The target was the intracellular iron chaperone frataxin from Bacillus subtilis: MDVFSEYLAGIADPFHRERTEEVLTWIKNKYPNLHTEIKWNQPMFTDHGTFIIGFSVSKKHLAVAPEKVTIAHVEDDIVKAGYDYTEQLIRIPWNGPVDYTLLEKMIEFNILDKADCSTFWRK

The starting binder was a nanobody (VHH): QLQLVESGGGLVQAGGSMRLSCAASGFTEGNVVGWHRQAPGKQRELVAKIYRELTNYDDSVKGRFTISRDNTKNTVYLQMNSLKVEDTAVYYCAANENSVNTRTRYWGQGTQVTVSS

Backbone model:
Amino acid sequence: MDVFSEYLAGIADPFHRERTEEVLTWIKNKYPNLHTEIKWNQPMFTDHGTFIIGFSVSKKHLAVAPEKVTIAHVEDDIVKAGYDYTEQLIRIPWNGPVDYTLLEKMIEFNILDKADCSTFWRK
Amino acid sequence: QLQLVESGGGLVQAGGSMRLSCAASGFTEGNVVGWHRQAPGKQRELVAKIYRELTNYDDSVKGRFTISRDNTKNTVYLQMNSLKVEDTAVYYCAANENSVNTRTRYWGQGTQVTVSS
Repeated sequence: MDVFSEYLAGIADPFHRERTEEVLTWIKNKYPNLHTEIKWNQPMFTDHGTFIIGFSVSKKHLAVAPEKVTIAHVEDDIVKAGYDYTEQLIRIPWNGPVDYTLLEKMIEFNILDKADCSTFWRK
Repeated sequence: QLQLVESGGGLVQAGGSMRLSCAASGFTEGNVVGWHRQAPGKQRELVAKIYRELTNYDDSVKGRFTISRDNTKNTVYLQMNSLKVEDTAVYYCAANENSVNTRTRYWGQGTQVTVSS
């Protein structure tokens, strides 16, 4: 995990670090064609120069940023997973399970929906 | 370099059905494959696209067209039902190849679909 190694080393809580590494590694392995990078001190995955999904760490949760359109698209799945969310972020509590089916839905929706996107963000 | 060849076009009566095929030199799971069409005097427009198990359709063809892929044959299909005269166009297969900073897209040469009343 070359590009994420320095970022992960900066996560003080070892449980948060291990969980974050697990999620990022799972994505890299399942979607090897996505590009991995750090922008704005946050790990993210991009495809042909467009943003697909990004992460940040807080005291209580791993925050997931898949863009507003995607949150709206998977809103029912977020509710079923029991996660708090805003228009821009989904909050995965450290003390609960990661819903990998939800992550798959968001990532794959963005890869398909943004296949023709020529900008970093959606419009 | 990915090569794409469309087939299956031709003449069909309105209300009829037709299936287009896009044979590739090799698809991977990471390819997004789509069908586009260009009617005379119009710009090329997206018809449908597929990534793994997910599909997306232009509103004008929803419920009538179905995109699918057969990975064992490196082939993507477009099943067109309830065809209308306005579906008349040259249909092109396109595939995106994943790249860090640049979208690389490969196109087939196209196949003509003509819908007569």

The site had two adjoining parts. Target residues K105, E108, F109, I111 and L112 formed a helical face beside K30, Y31 and P32, which was met mainly by the nanobody's CDR2. A more polar region of strands and loops, including target N33, H35, D47, H48, G49, A115 and D116, faced CDR3.

Residues were numbered sequentially along each chain, without an antibody scheme. Each mutant was made from the best design so far, called the incumbent, and compared with it. All structures and binding outcomes were predictions, with no experimental measurements behind them.

## Mutant 1: Y51F, N96D, N98S

Binder Y51 rested against target E108, I111 and L112, while binder N96 grazed A115 and D116, and binder N98 grazed D47 and H48. The three changes were predicted to be harmless but brought no gain, and were not kept. F51 preserved the ring's contacts, suggesting that the hydroxyl was dispensable, and S98 formed a hydrogen bond with target D47.

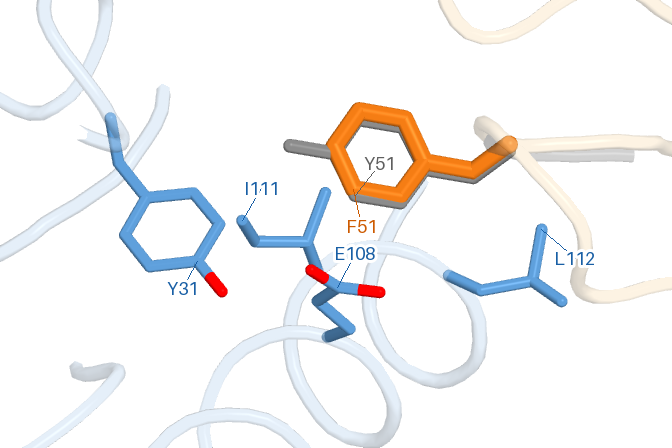
Y51F is shown with the old side chain in gray, the new one in orange, and target Y31, E108, I111 and L112 in blue. These views use one predicted model apiece and draw its polar contacts as dashes; some don't hold up in repeat predictions, and the text doesn't count them.

## Mutant 2: G30H, N98T, R103K

Binder G30 lay just within reach of target N33, as N98 did of target D47 and H48. Binder R103 contacted target H48 and D116 and hydrogen-bonded to the C117 backbone. The combination was predicted to stabilize the complex and became the incumbent. H30 covered target P32 and N33, T98 made only light contacts, and K103 retained the contact with H48. The surface added by histidine may have helped, although no change was isolated here.

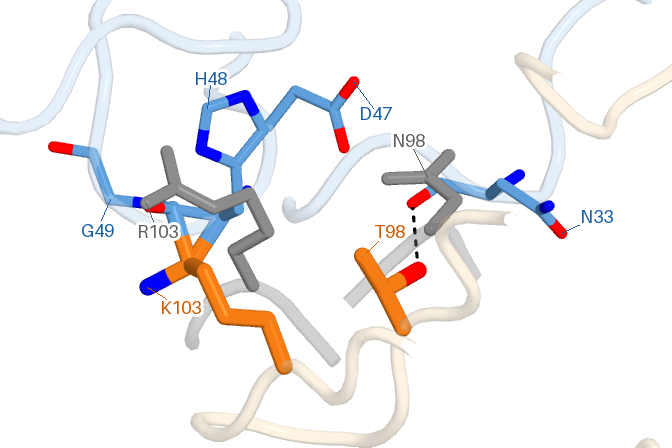
R103K and N98T are shown with target N33, D47, H48 and G49, the old binder overlaid on the new pose.

## Mutant 3: H30Q, R52V

Binder H30 lay on target P32 and N33. Binder R52 formed a salt bridge with target E108, contacted Y31 and hydrogen-bonded to the K30 backbone. Replacing both was predicted to be severely harmful, and the incumbent stood. The mutant could not be placed reliably on the target. Loss of arginine's polar interactions was a plausible cause, but H30Q may have contributed.

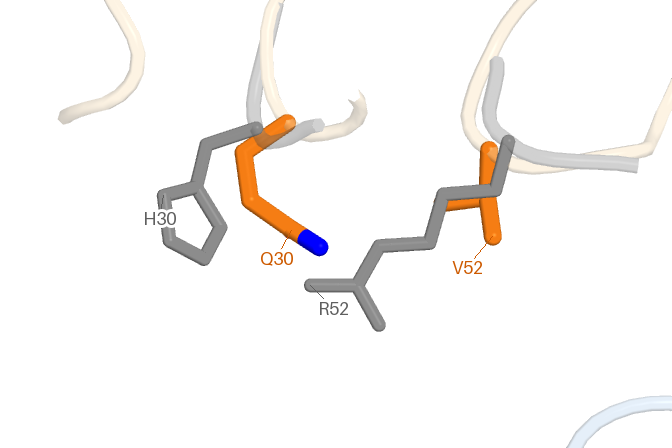
R52V and H30Q are shown with the old binder overlaid on the new pose and no target residue near enough to draw.

## Mutant 4: L54M, N96D

Binder L54 contacted target E108, and binder N96 skimmed A115. This pair was predicted to be helpful, and both changes were carried forward. M54 reached across target E108, F109 and L112, whereas D96 remained peripheral. Binder V100 regained a backbone hydrogen bond with target G49, while binder K49 lost its salt bridge to D116. Longer, flexible methionine probably fitted the helical face better, though its effect was not separated from that of N96D.

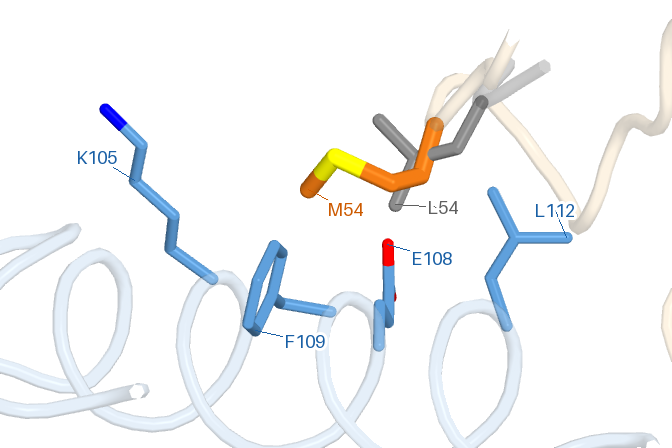
L54M is shown with target K105, E108, F109 and L112.

## Mutant 5: V32I, T98S

Binder V32 lightly touched target I111, L112 and A115. Binder T98 hydrogen-bonded to target D47 and sat against D47 and H48. The mutant was predicted to destabilize the complex slightly and was set aside. I32 made fuller contact with I111 and A115, while S98 kept the hydrogen bond but lost the packing. Removing threonine's methyl group may have cost more than isoleucine added.

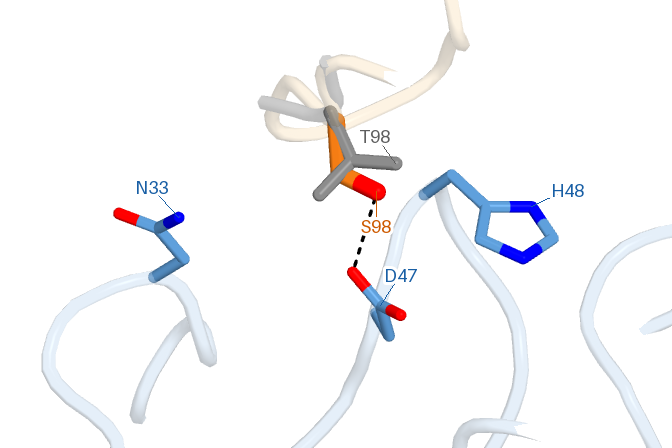
T98S is shown with target N33, D47 and H48.

## Mutant 6: T102Q

Binder T102 made only glancing contact with target H48. Glutamine was predicted to be harmless, without displacing the incumbent. It remained just as marginal, and although nearby contacts shifted, this position appeared to contribute little.

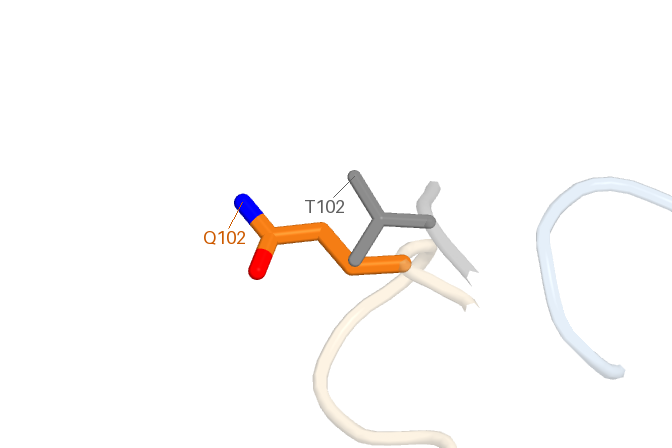
T102Q is shown with no target residue near enough to draw.

## Mutant 7: N101G

Binder N101 brushed target H48 and G49. Removing its side chain was predicted to be harmful, and the change was dropped. G101 made only faint contacts, and binder T98 lost its hydrogen bond to target D47 and its packing against D47 and H48, despite gains elsewhere. Glycine may have loosened CDR3, so that the cost fell on a neighboring residue.

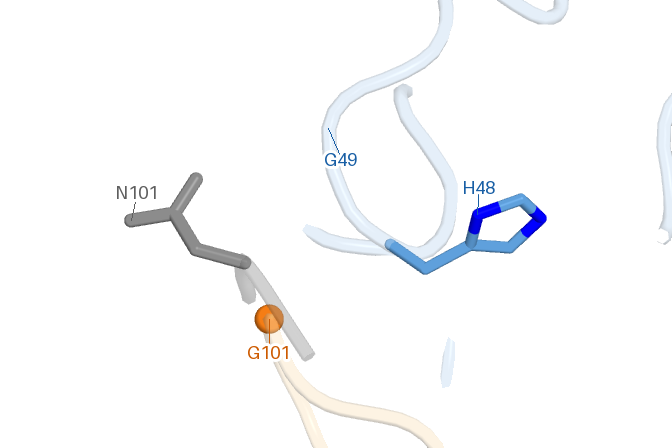
N101G is shown with target H48 and G49.

## Mutant 8: H30Y, Y51F, N101D

Binder H30 contacted target P32 and N33, Y51 lay on the target helix, and binder N101 bordered H48 and G49. Together the changes were predicted to leave stability about the same, and none was kept. F51 again preserved the ring's contacts, Y30 held only P32, and D101 stayed peripheral. Binder R52 lost its contacts with the target K30 backbone and Y31, hinting that these mattered less than its salt bridge.

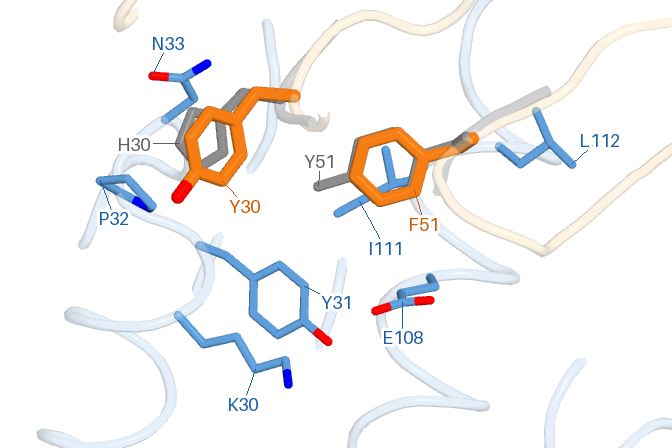
Y51F and H30Y are shown with target K30, Y31, P32, N33, E108, I111 and L112.

## Mutant 9: R52V, M54Y

Binder R52 engaged target K30, Y31 and E108, while binder M54 spanned E108, F109 and L112. The pair was predicted to destabilize the complex greatly and was rejected. V52 still touched E108 but could form neither the salt bridge nor the backbone hydrogen bond, and Y54 lost L112. A second large loss involving R52V pointed to the arginine, although it was never changed alone.

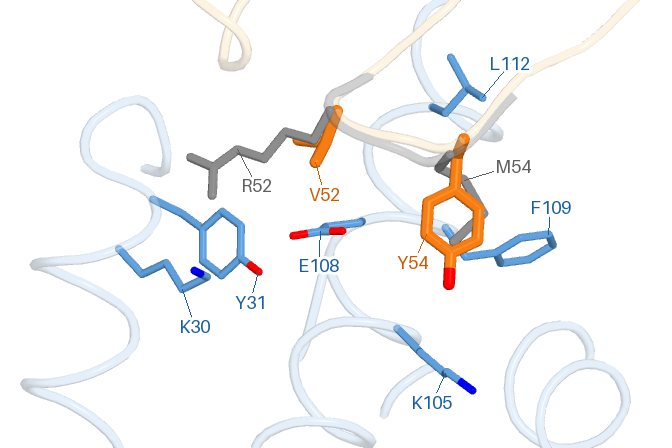
M54Y and R52V are shown with target K30, Y31, K105, E108, F109 and L112.

## Mutant 10: V100G

Binder V100 leaned on target H35 and shared a backbone hydrogen bond with G49. Glycine was predicted to stabilize the complex, giving a new incumbent. G100 lost both interactions and only skirted target N33, H35 and H48, while binder N56 regained contact with L112. The contacts did not explain the gain; relief of strain in the loop was one possibility.

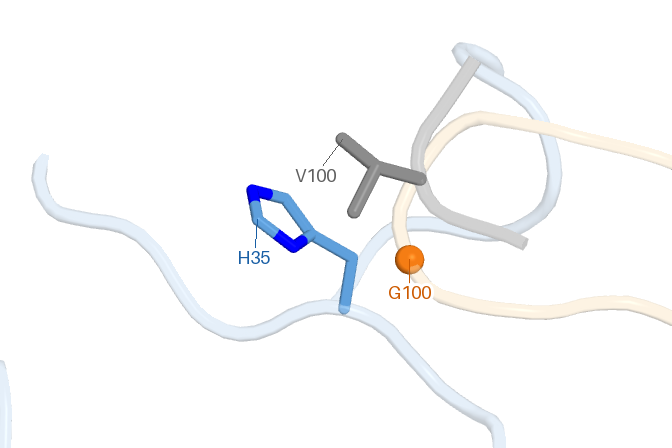
V100G is shown with target H35.

## Mutant 11: H30L, I50M, Y51T

Binder H30 covered target P32 and N33, binder I50 scarcely reached L112, and binder Y51 lay across E108, I111 and L112. These changes were predicted to be very harmful and were discarded. No reliable binding arrangement emerged. Threonine was probably too small to replace the ring, but the other two changes could not be excluded as causes.

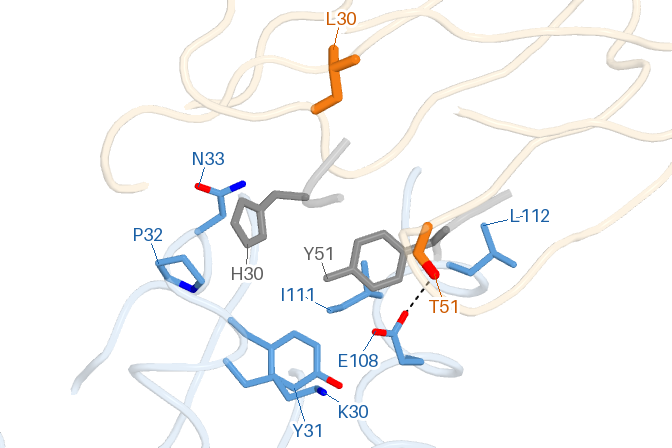
Y51T and H30L are shown with target K30, Y31, P32, N33, E108, I111 and L112.

## Mutant 12: V32Y, Y51M

Binder V32 sat at the edge of target I111, L112 and A115, beside the patch covered by binder Y51. The mutant was predicted to destabilize the complex severely, and the incumbent remained. Its placement was too uncertain for contacts to be assigned. Loss of the aromatic ring at 51, crowding by tyrosine at 32, or both could have been responsible.

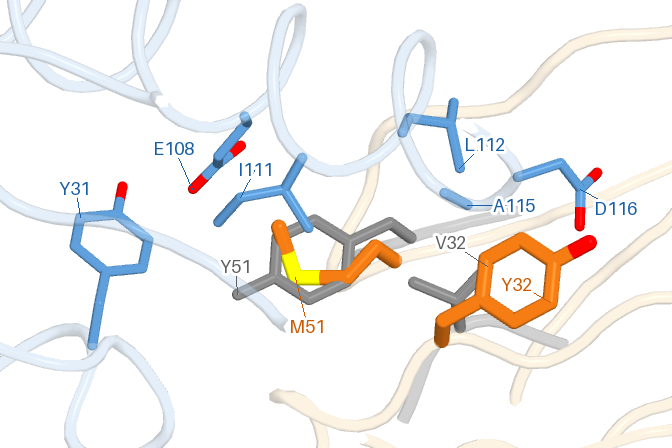
Y51M and V32Y are shown with target Y31, E108, I111, L112, A115 and D116.

## Mutant 13: K103R

Binder K103 lay against target H48 and hydrogen-bonded to the A115 backbone. Restoring arginine was predicted to be harmless, and lysine was retained. R103 kept both interactions and added a salt bridge to target D116 without evident benefit. Either basic residue appeared adequate, suggesting that the gain in mutant 2 owed more to G30H or N98T.

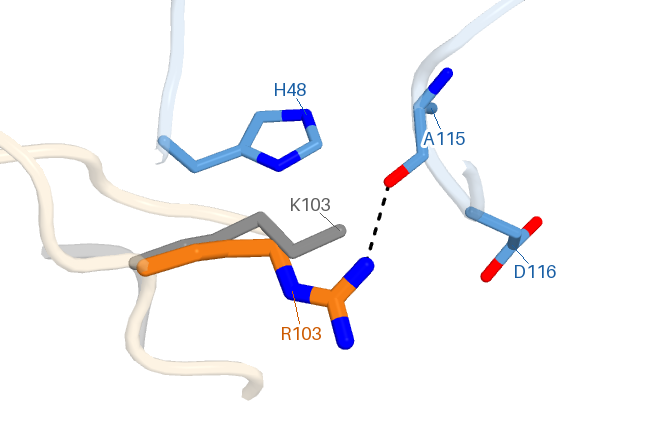
K103R is shown with target H48, A115 and D116.

## Mutant 14: N101L

In this incumbent, binder N101 rested on target H35. Leucine was predicted to be neutral and was not adopted. It kept that contact, and binder G100 gained a backbone hydrogen bond with target N33. Taken with the aspartate and glycine mutants, this suggested that having a side chain at 101 mattered more than its polarity.

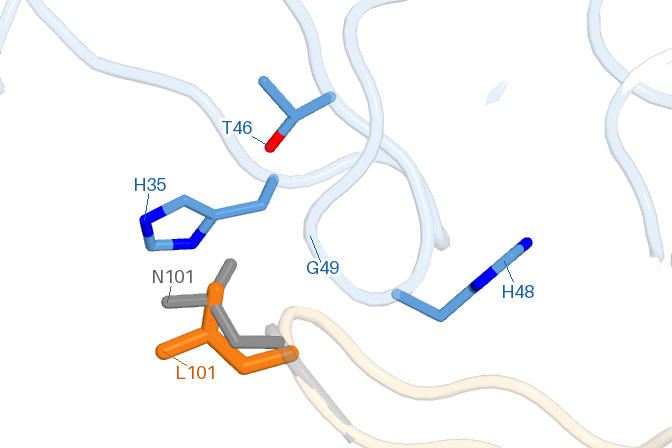
N101L is shown with target H35, T46, H48 and G49.

## Mutant 15: I50G

Binder I50 had only marginal contact with target L112. Glycine was predicted to be harmless, leaving the incumbent in place. G50 remained near L112, and binder Y51 gained contact with target Y31, while some other interactions, including binder T98's hydrogen bond to D47, were lost. The isoleucine side chain apparently did little for the modelled interface.

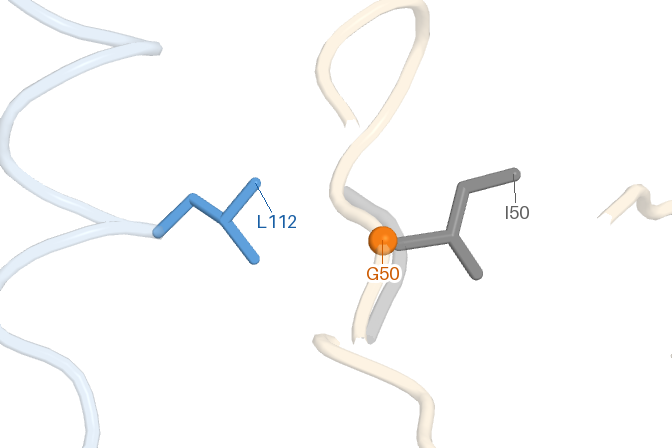
I50G is shown with target L112.

## Mutant 16: K49E, R52S, K103G

Binder K49, R52 and K103 hydrogen-bonded to the backbones of target L112, K30 and A115, respectively, and R52 also paired with target E108. Replacing all three was predicted to be highly harmful, and the mutant was rejected. It had no dependable placement. The likely cause was the joint loss of these donors, perhaps worsened by a new negative charge near target D116.

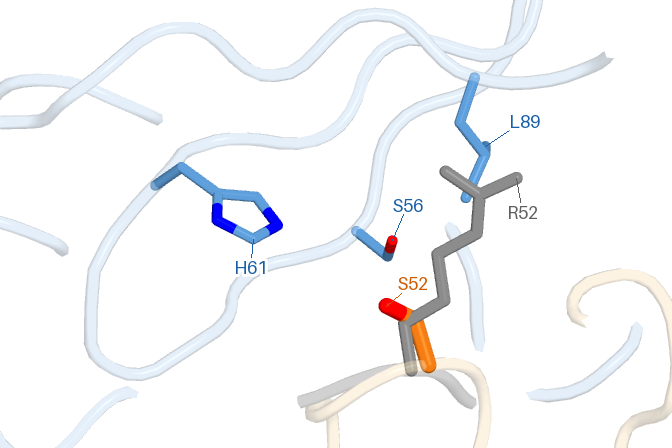
R52S is shown with target S56, H61 and L89, the old binder overlaid on the new pose.

## Mutant 17: K103I

Binder K103 contacted target H48 and donated a hydrogen bond to the A115 backbone. This single change was predicted to destabilize the complex greatly and was not kept. I103 still touched H48 but lost the hydrogen bond, and binder M54 lost contact with target E108. Since arginine was tolerated, the position seemed to need a long, positively charged hydrogen-bond donor.

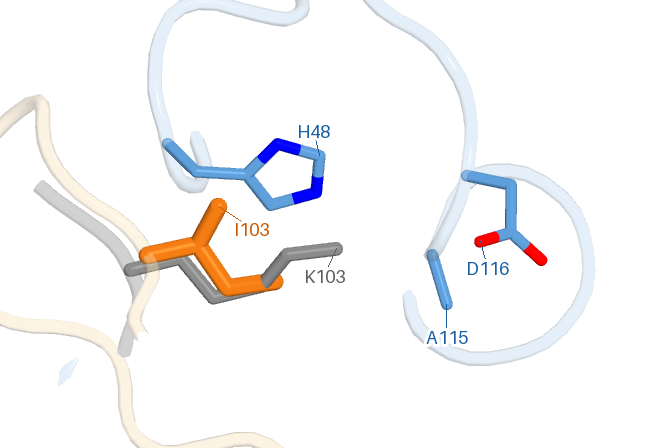
K103I is shown with target H48, A115 and D116.

## Final design and site preferences

Mutant 10 was the best design overall. It carried G30H, L54M, N96D, N98T, V100G and R103K, had a confidently modelled interface, and was predicted to form a far more stable complex than the starting binder.

Its sequence was: QLQLVESGGGLVQAGGSMRLSCAASGFTEHNVVGWHRQAPGKQRELVAKIYREMTNYDDSVKGRFTISRDNTKNTVYLQMNSLKVEDTAVYYCAADETSGNTKTRYWGQGTQVTVSS

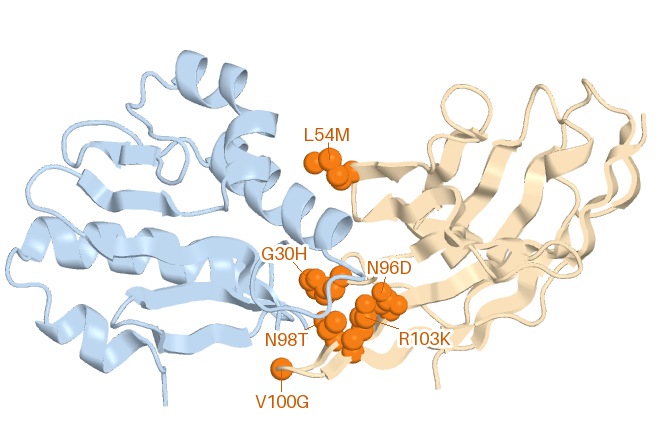
The final complex is shown with the target in pale blue, the binder in pale orange, and side chains that differ from the start as orange spheres.

The predictions favored a binder that covered the target's hydrophobic helical patch and flanked it with long basic side chains. Binder position 51 suited an aromatic ring, tyrosine or phenylalanine, over target I111 and L112, with methionine at 54 extending onto F109. Arginine was favored at 52, opposite target E108, and lysine or arginine at 103, reaching the A115 backbone. The evidence was clearest at 103, where single changes were compared. Binder K49 and R105 also engaged the target L112 backbone and D116, respectively, but neither was tested alone.

Around this core, the favored binder had histidine at 30 against target P32 and N33, threonine at 98 beside target D47, and glycine at 100. Binder positions 50 and 102 appeared tolerant. The predictions argued against isoleucine at 103 and glycine at 101 and, on the weaker evidence of combined changes, against short uncharged residues at 52 or loss of the ring at 51.